# Shaping a nanobody against a Geomicrobium thioredoxin-like protein

How does a binder fit a surface where acidic and basic side chains sit side by side, among aromatic rings and exposed backbone? A charge that suits one neighbor can repel the next, and any polar group buried away from water needs a new partner. This is the problem posed by a site on a thioredoxin-like fold domain-containing protein from Geomicrobium.

Target sequence: MIAELSEQQFNEYERGYVLVVSPFCYTCQIAERFVYEASKVCGIEGSVYKINLQLTKHVAEKEQIMSVPTLLYKDGEHRERLVTMKSVLNVVHWMSAREEEH

Starting nanobody (VHH): DVQLQASGGGSVQAGGSLRLSCVASQNIDDFVEMGWYRQVPGSQRERVALIKGSRIKYAGSVEGRFTISRDNAKNSIYLQMNNLKPEDSAVYYCRARKIKTYWGQGTQVTVSS

Predicted starting complex, target first:
Amino acid sequence: MIAELSEQQFNEYERGYVLVVSPFCYTCQIAERFVYEASKVCGIEGSVYKINLQLTKHVAEKEQIMSVPTLLYKDGEHRERLVTMKSVLNVVHWMSAREEEH
Amino acid sequence: DVQLQASGGGSVQAGGSLRLSCVASQNIDDFVEMGWYRQVPGSQRERVALIKGSRIKYAGSVEGRFTISRDNAKNSIYLQMNNLKPEDSAVYYCRARKIKTYWGQGTQVTVSS
Repeated sequence: MIAELSEQQFNEYERGYVLVVSPFCYTCQIAERFVYEASKVCGIEGSVYKINLQLTKHVAEKEQIMSVPTLLYKDGEHRERLVTMKSVLNVVHWMSAREEEH
Repeated sequence: DVQLQASGGGSVQAGGSLRLSCVASQNIDDFVEMGWYRQVPGSQRERVALIKGSRIKYAGSVEGRFTISRDNAKNSIYLQMNNLKPEDSAVYYCRARKIKTYWGQGTQVTVSS
């Protein structure tokens, strides 16, 4: 289970992953499972959160989130995102590259 | 609120060693990552060493000379700095993070040739 951030907590969250989801989004439920399992494989469960787009509209606008689900990587002002999450392995490879690079 | 207290800085000649300590006001198991940064006047802080889970990373300029470690019983992390060079002179800061980022006050390291 991935913990949810408030808008204030998102703004304070300096480095790590945020899965952007919406209520009643089937593909978001699938993505959450992939991201959760990938975080366990990578050993970074503590660096993964989610936000509910309906409750964080200023974040969606500021971050220019165009679709859900979106997996966002933050490092200060630096941003990278993954919008196509096809499998746990797909997410593992993406997360591992961020962890090695940053 | 989290307090980080860095200490162990000082003046040494090139080739010398220093050990920095950073004591946290809470259990360091609560943090996702901890590390050491340094800053010279007029420059941005640069990451020197990082512990994130089982991962440890060093800046290329210090790899092989510096060692980061932690002692959970003492709520502390350390930076052992060997074979110090004049270019290592800086204020060294410890950093800890979960959601929020916390910084120590810094400790001065001065290496003379």

Every complex here is modeled, so structures and outcomes are predictions, not measurements. Numbering runs sequentially along each chain, without an antibody scheme. Residues belong to the nanobody unless labeled as the target's. Each mutant is built on, and compared with, the baseline: the best design so far.

## R55G + I99V

Pairing R55G in CDR2 with I99V in CDR3 is predicted to be harmful. In the baseline, R55 hydrogen-bonds to the backbone of target C42, and I99 nestles against target L5, Q9, E12, Y13 and Y49. Shortening either side chain could weaken its hold, but the mutant has no reliable pose to inspect.

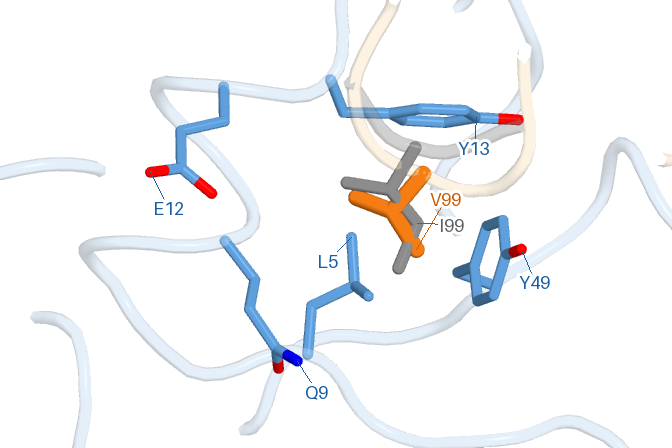
I99V is shown with the old side chain gray, the new one orange, and target L5, Q9, E12, Y13 and Y49 blue. These views use one predicted model apiece and draw its polar contacts as dashes; the text counts only contacts that most of the models share.

## K100R + T101V

With K100R + T101V in CDR3, predicted affinity falls. K100 originally rests against target E12, while T101 hydrogen-bonds to target E14. Valine lacks the hydroxyl for that bond, a plausible cost, although the new complex is uncertain and neither substitution is isolated.

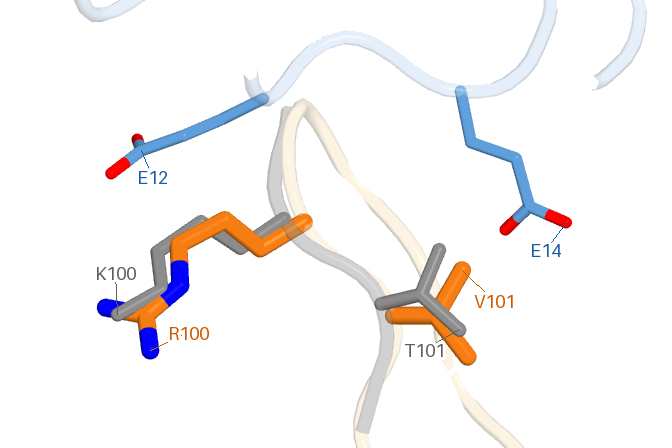
K100R + T101V appears beside target E12 and E14.

## K52Y

The predicted effect of K52Y, in CDR2, is strongly positive. Lysine forms a salt bridge with target E99. Tyrosine instead hydrogen-bonds to target R15 and E99 and lays its ring against target E99 and H102.

Nearby, E33 trades its salt bridge with target R15 for a hydrogen bond to target H102, against which L50 and K57 now pack. R47 and R95 no longer crowd the like-charged target R15. Better packing and less repulsion probably both contribute. This mutant becomes the baseline.

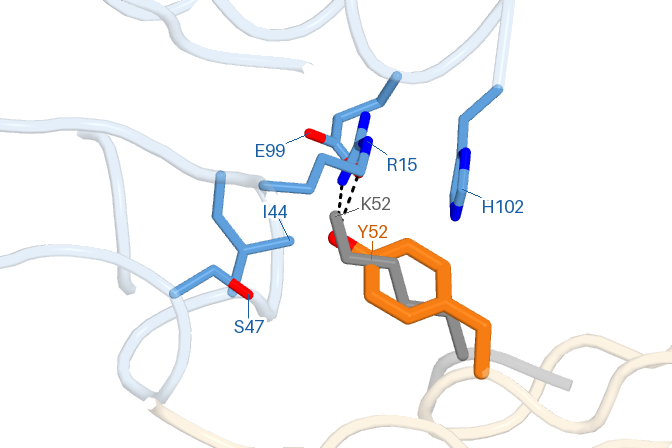
K52Y is drawn among target R15, I44, S47, E99 and H102.

## K98M + I99F

Predicted affinity falls sharply with the CDR3 pair K98M + I99F. In the baseline, K98 only grazes target Y13 and Y49, whereas I99 sits against both rings and target L5 and Q9. Phenylalanine may be too bulky there, but with paired substitutions and no dependable pose, the cause stays open.

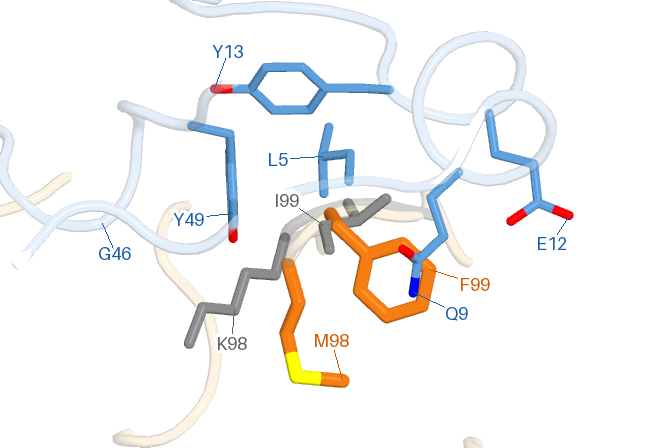
K98M + I99F is shown with target L5, Q9, E12, Y13, G46 and Y49.

## R97S

R97S, in CDR3, has a negative predicted effect. Despite their shared charge, R97 lies against target R15 and hydrogen-bonds to its backbone. Serine makes no lasting contact. The bonds from Y52 to target R15 and from E33 to target H102 also disappear, though E33 regains its salt bridge. Arginine's reach seems to outweigh its unfavorable charge.

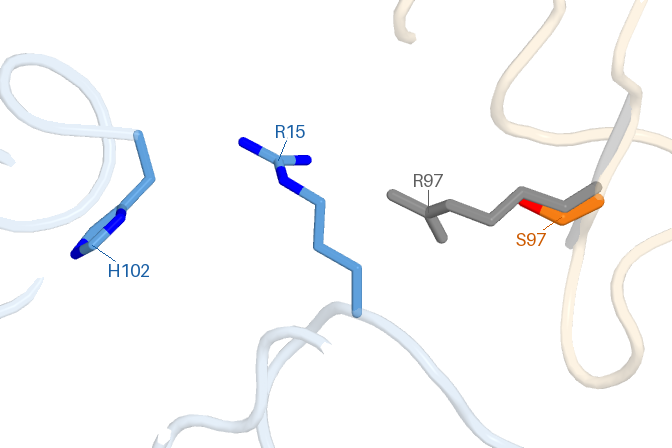
R97S appears with target R15 and H102.

## L50S

The CDR2 substitution L50S is predicted to be harmful. Leucine leans on target H102, while serine finds no steady partner. The nanobody shifts, gaining a hydrogen bond from Y37 to target R15 but losing those made by Y52 and E33. Leucine's bulk may help position these neighbors.

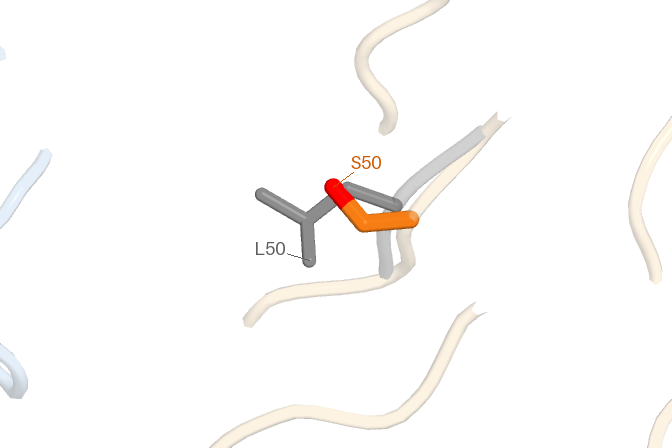
L50S is shown with the old binder laid onto the new pose.

## I99L

I99L, in CDR3, is predicted to be harmless but brings no clear gain. Leucine keeps isoleucine's contacts with target L5, Q9, Y13 and Y49 and adds a backbone-to-backbone hydrogen bond with target E14. Among other changes, however, R95 loses its salt bridge to that glutamate. Gains and losses apparently cancel, and the baseline keeps isoleucine.

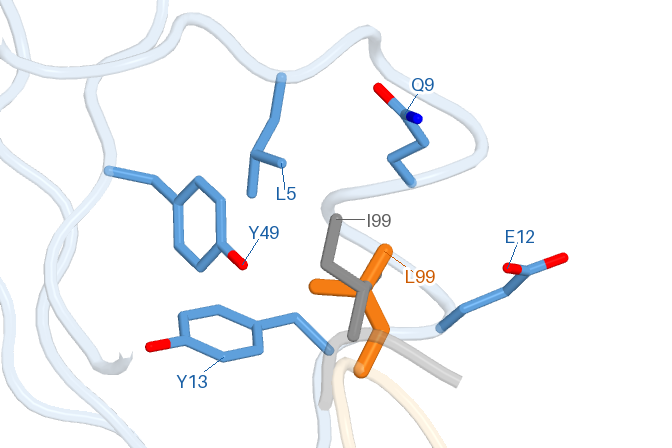
I99L is drawn beside target L5, Q9, E12, Y13 and Y49.

## K98Y

For K98Y, in CDR3, the predicted effect is strongly negative. Lysine merely brushes target Y13 and Y49, and the mutant cannot be placed with confidence. These sparse contacts do not explain so large a loss.

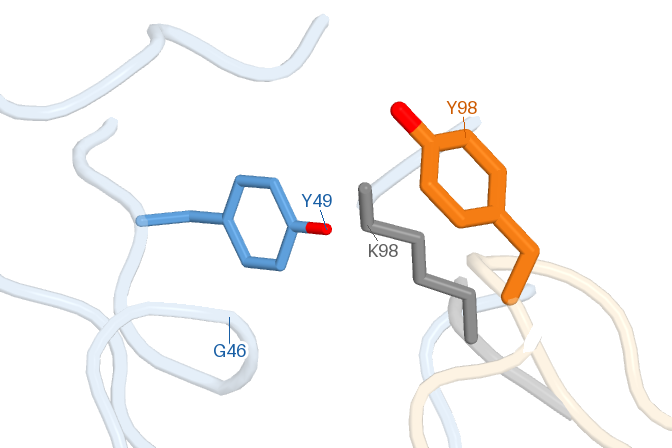
K98Y appears near target G46 and Y49.

## E33Q + I99M

Combining E33Q in CDR1 with I99M in CDR3 is predicted to be very harmful. Glutamine removes the charge from a side chain that hydrogen-bonds to target H102. Methionine puts a flexible chain where branched isoleucine meets target L5, Q9, Y13 and Y49. Either could matter, and no trustworthy pose emerges.

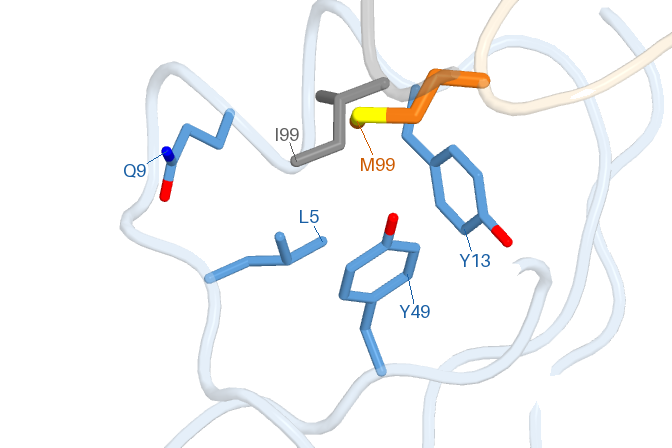
I99M is shown with target L5, Q9, Y13 and Y49.

## L50V + Y52I

With L50V + Y52I in CDR2, predicted affinity falls steeply. Valine loses leucine's contact with target H102. Isoleucine only skims target R15, giving up tyrosine's hydrogen bonds and its packing against target E99 and H102. E33 also releases target H102. Losing the ring and hydroxyl is a likely cost, though valine may share the blame.

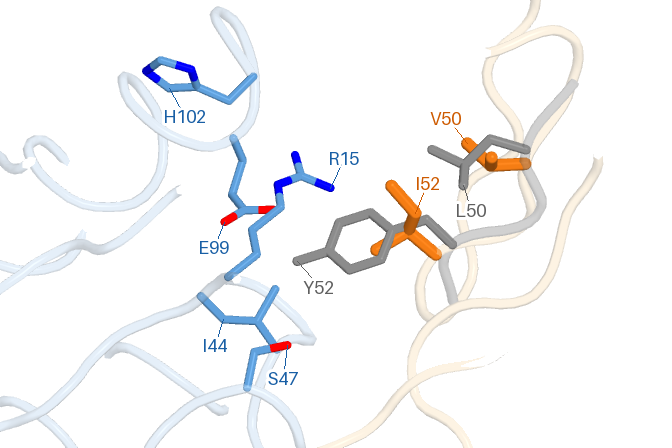
L50V + Y52I is drawn with target R15, I44, S47, E99 and H102.

## T101S

T101S, in CDR3, is predicted to be helpful. Serine preserves threonine's hydrogen bond to target E14 and adds one involving the backbone. R97 now presses against that glutamate, and I99 pairs with its backbone while letting go of target L5 and Q9. Dropping a methyl group may let the loop settle closer. The baseline now carries K52Y + T101S.

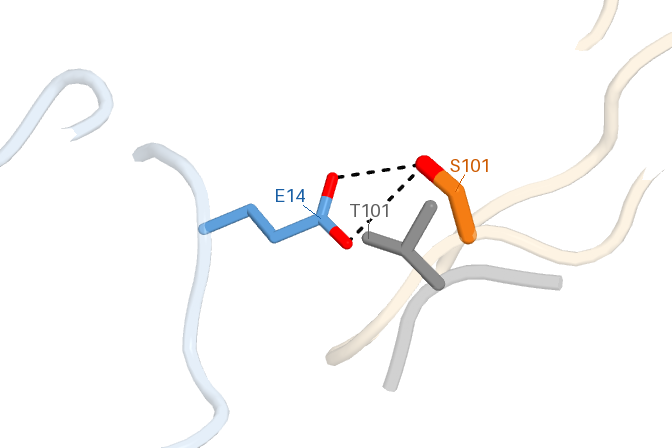
T101S appears next to target E14.

## G53H + S54G

Predicted affinity rises with G53H + S54G in CDR2. Neither original residue holds onto the target. Histidine now covers target G43, I44 and G46 and hydrogen-bonds to target S47, although L50 loses touch with target H102.

A flat, polar ring plausibly suits this glycine-rich target loop. G54 makes no steady contact but may help the backbone turn, so the credit belongs to the pair. Both join the baseline.

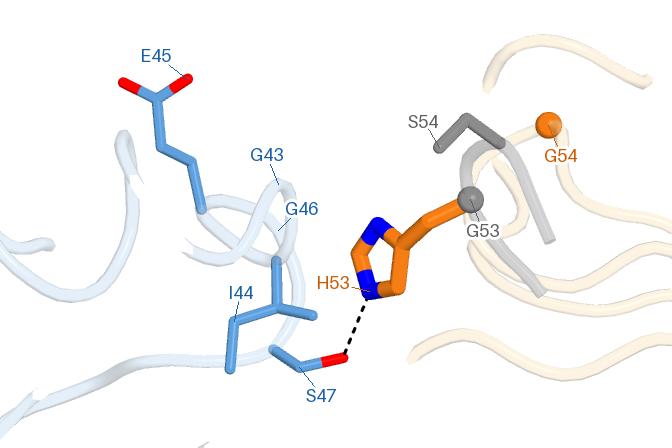
G53H + S54G is shown along target G43, I44, E45, G46 and S47.

## H53N + R97Y

Together, H53N in CDR2 and R97Y in CDR3 have a negative predicted effect. Asparagine retains histidine's contacts with target I44 and S47 but not target G43 or G46. Tyrosine keeps arginine's bond to the backbone of target R15, while R95 loses its salt bridge with target E14. Either loss might be responsible.

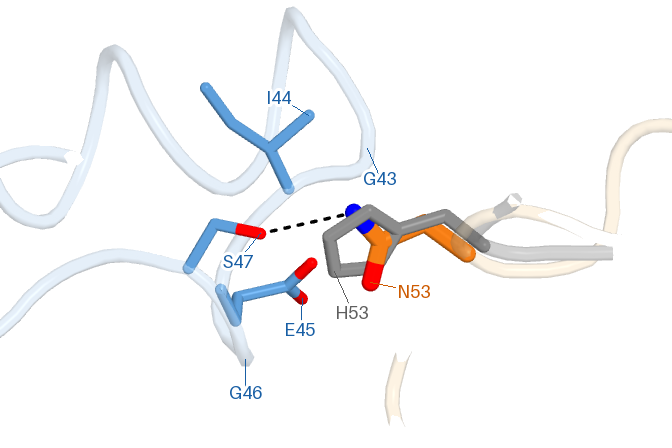
H53N is drawn beside target G43, I44, E45, G46 and S47.

## R97S on the updated baseline

When R97S is made in the current CDR3, predicted affinity again falls. Serine gives up arginine's packing against target E14 and its bond to the backbone of target R15. As before, E33 and Y52 rearrange, and R47 approaches the like-charged target R15. The repeat suggests that a long side chain here supports the surrounding network.

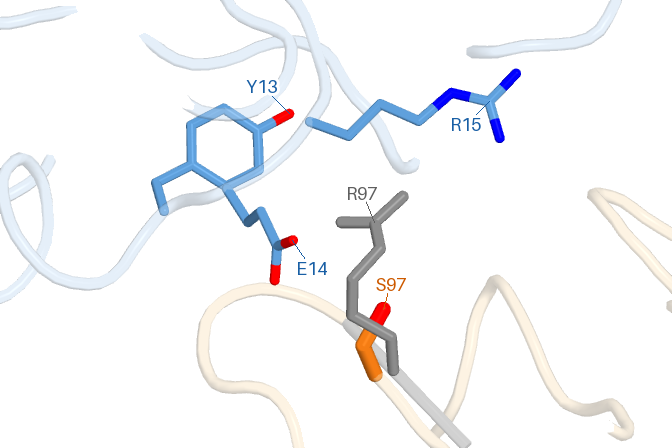
R97S appears with target Y13, E14 and R15.

## R55F

R55F, in CDR2, leaves predicted affinity about level. Arginine has only glancing contact with target C42, G43 and I44, and phenylalanine scarcely reaches target C42 and G43. Neither seems engaged enough for its chemistry to matter, and R55 stays.

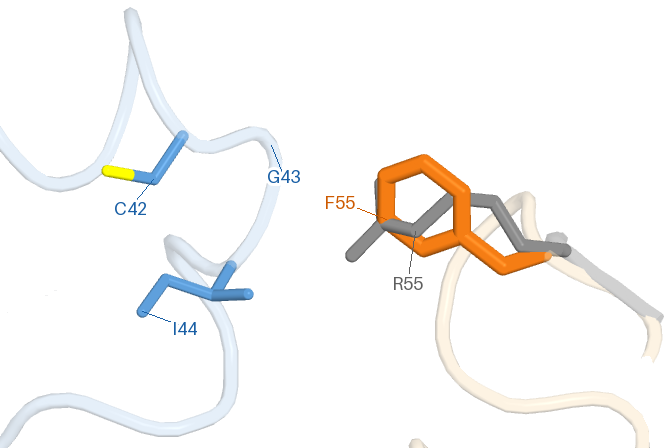
R55F is shown near target C42, G43 and I44.

## R97Y

On its own, the CDR3 substitution R97Y has a neutral predicted effect. Like arginine, tyrosine lies against target E14 and bonds to the backbone of target R15. It also packs against the latter without charge repulsion, but the lost R95 salt bridge may offset that benefit. This result points to H53N as the likelier liability in the earlier pair. The baseline is unchanged.

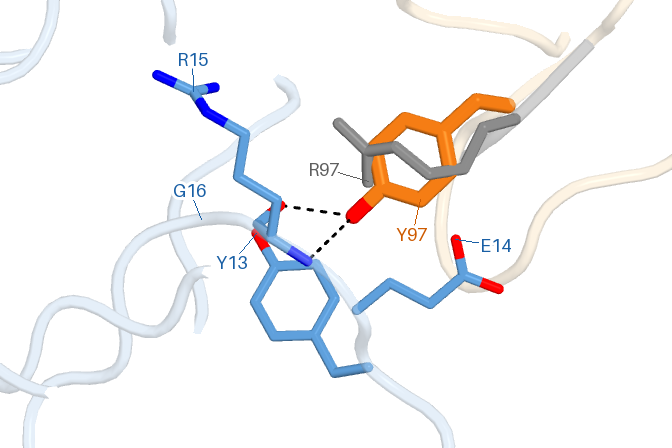
R97Y is drawn with target Y13, E14, R15 and G16.

## K52Y + G53H + S54G + T101S

The best design overall carries these four substitutions. Its predicted affinity is far above that of the starting nanobody, and its interface is modeled with confidence.

Final sequence: DVQLQASGGGSVQAGGSLRLSCVASQNIDDFVEMGWYRQVPGSQRERVALIYHGRIKYAGSVEGRFTISRDNAKNSIYLQMNNLKPEDSAVYYCRARKIKSYWGQGTQVTVSS

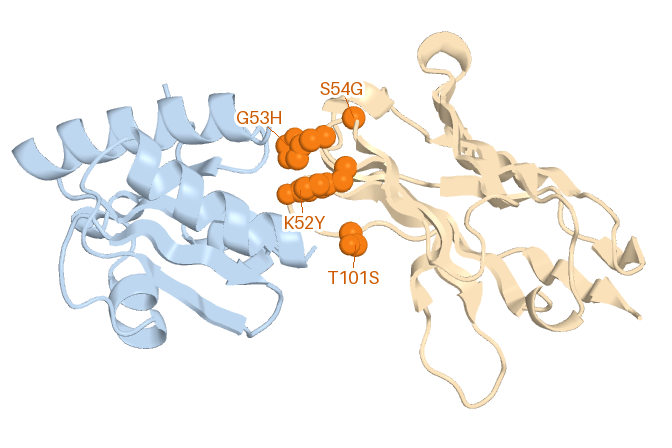
The whole final complex shows the target in pale blue and the binder in pale orange, with the substituted side chains as orange spheres.

## What this target wants from a binder

In CDR2, the predictions favor rings that both pack and hydrogen-bond. Y52 links target R15, E99 and H102, with CDR1's E33 also holding that histidine. H53, introduced alongside G54, covers the target loop from G43 to S47.

In CDR3, they favor a close fit around target E14, with a small hydroxyl side chain at 101 and a salt bridge from R95. Position 97 suits a side chain long enough to reach the backbone of target R15, either arginine or tyrosine. Position 99 suits isoleucine or leucine against target Y13 and Y49.

They argue against serine at 50 or 97, tyrosine at 98, and trimming L50 and Y52 together. Valine, phenylalanine and methionine at 99, like valine at 101, deserve caution, though each appears only alongside another substitution.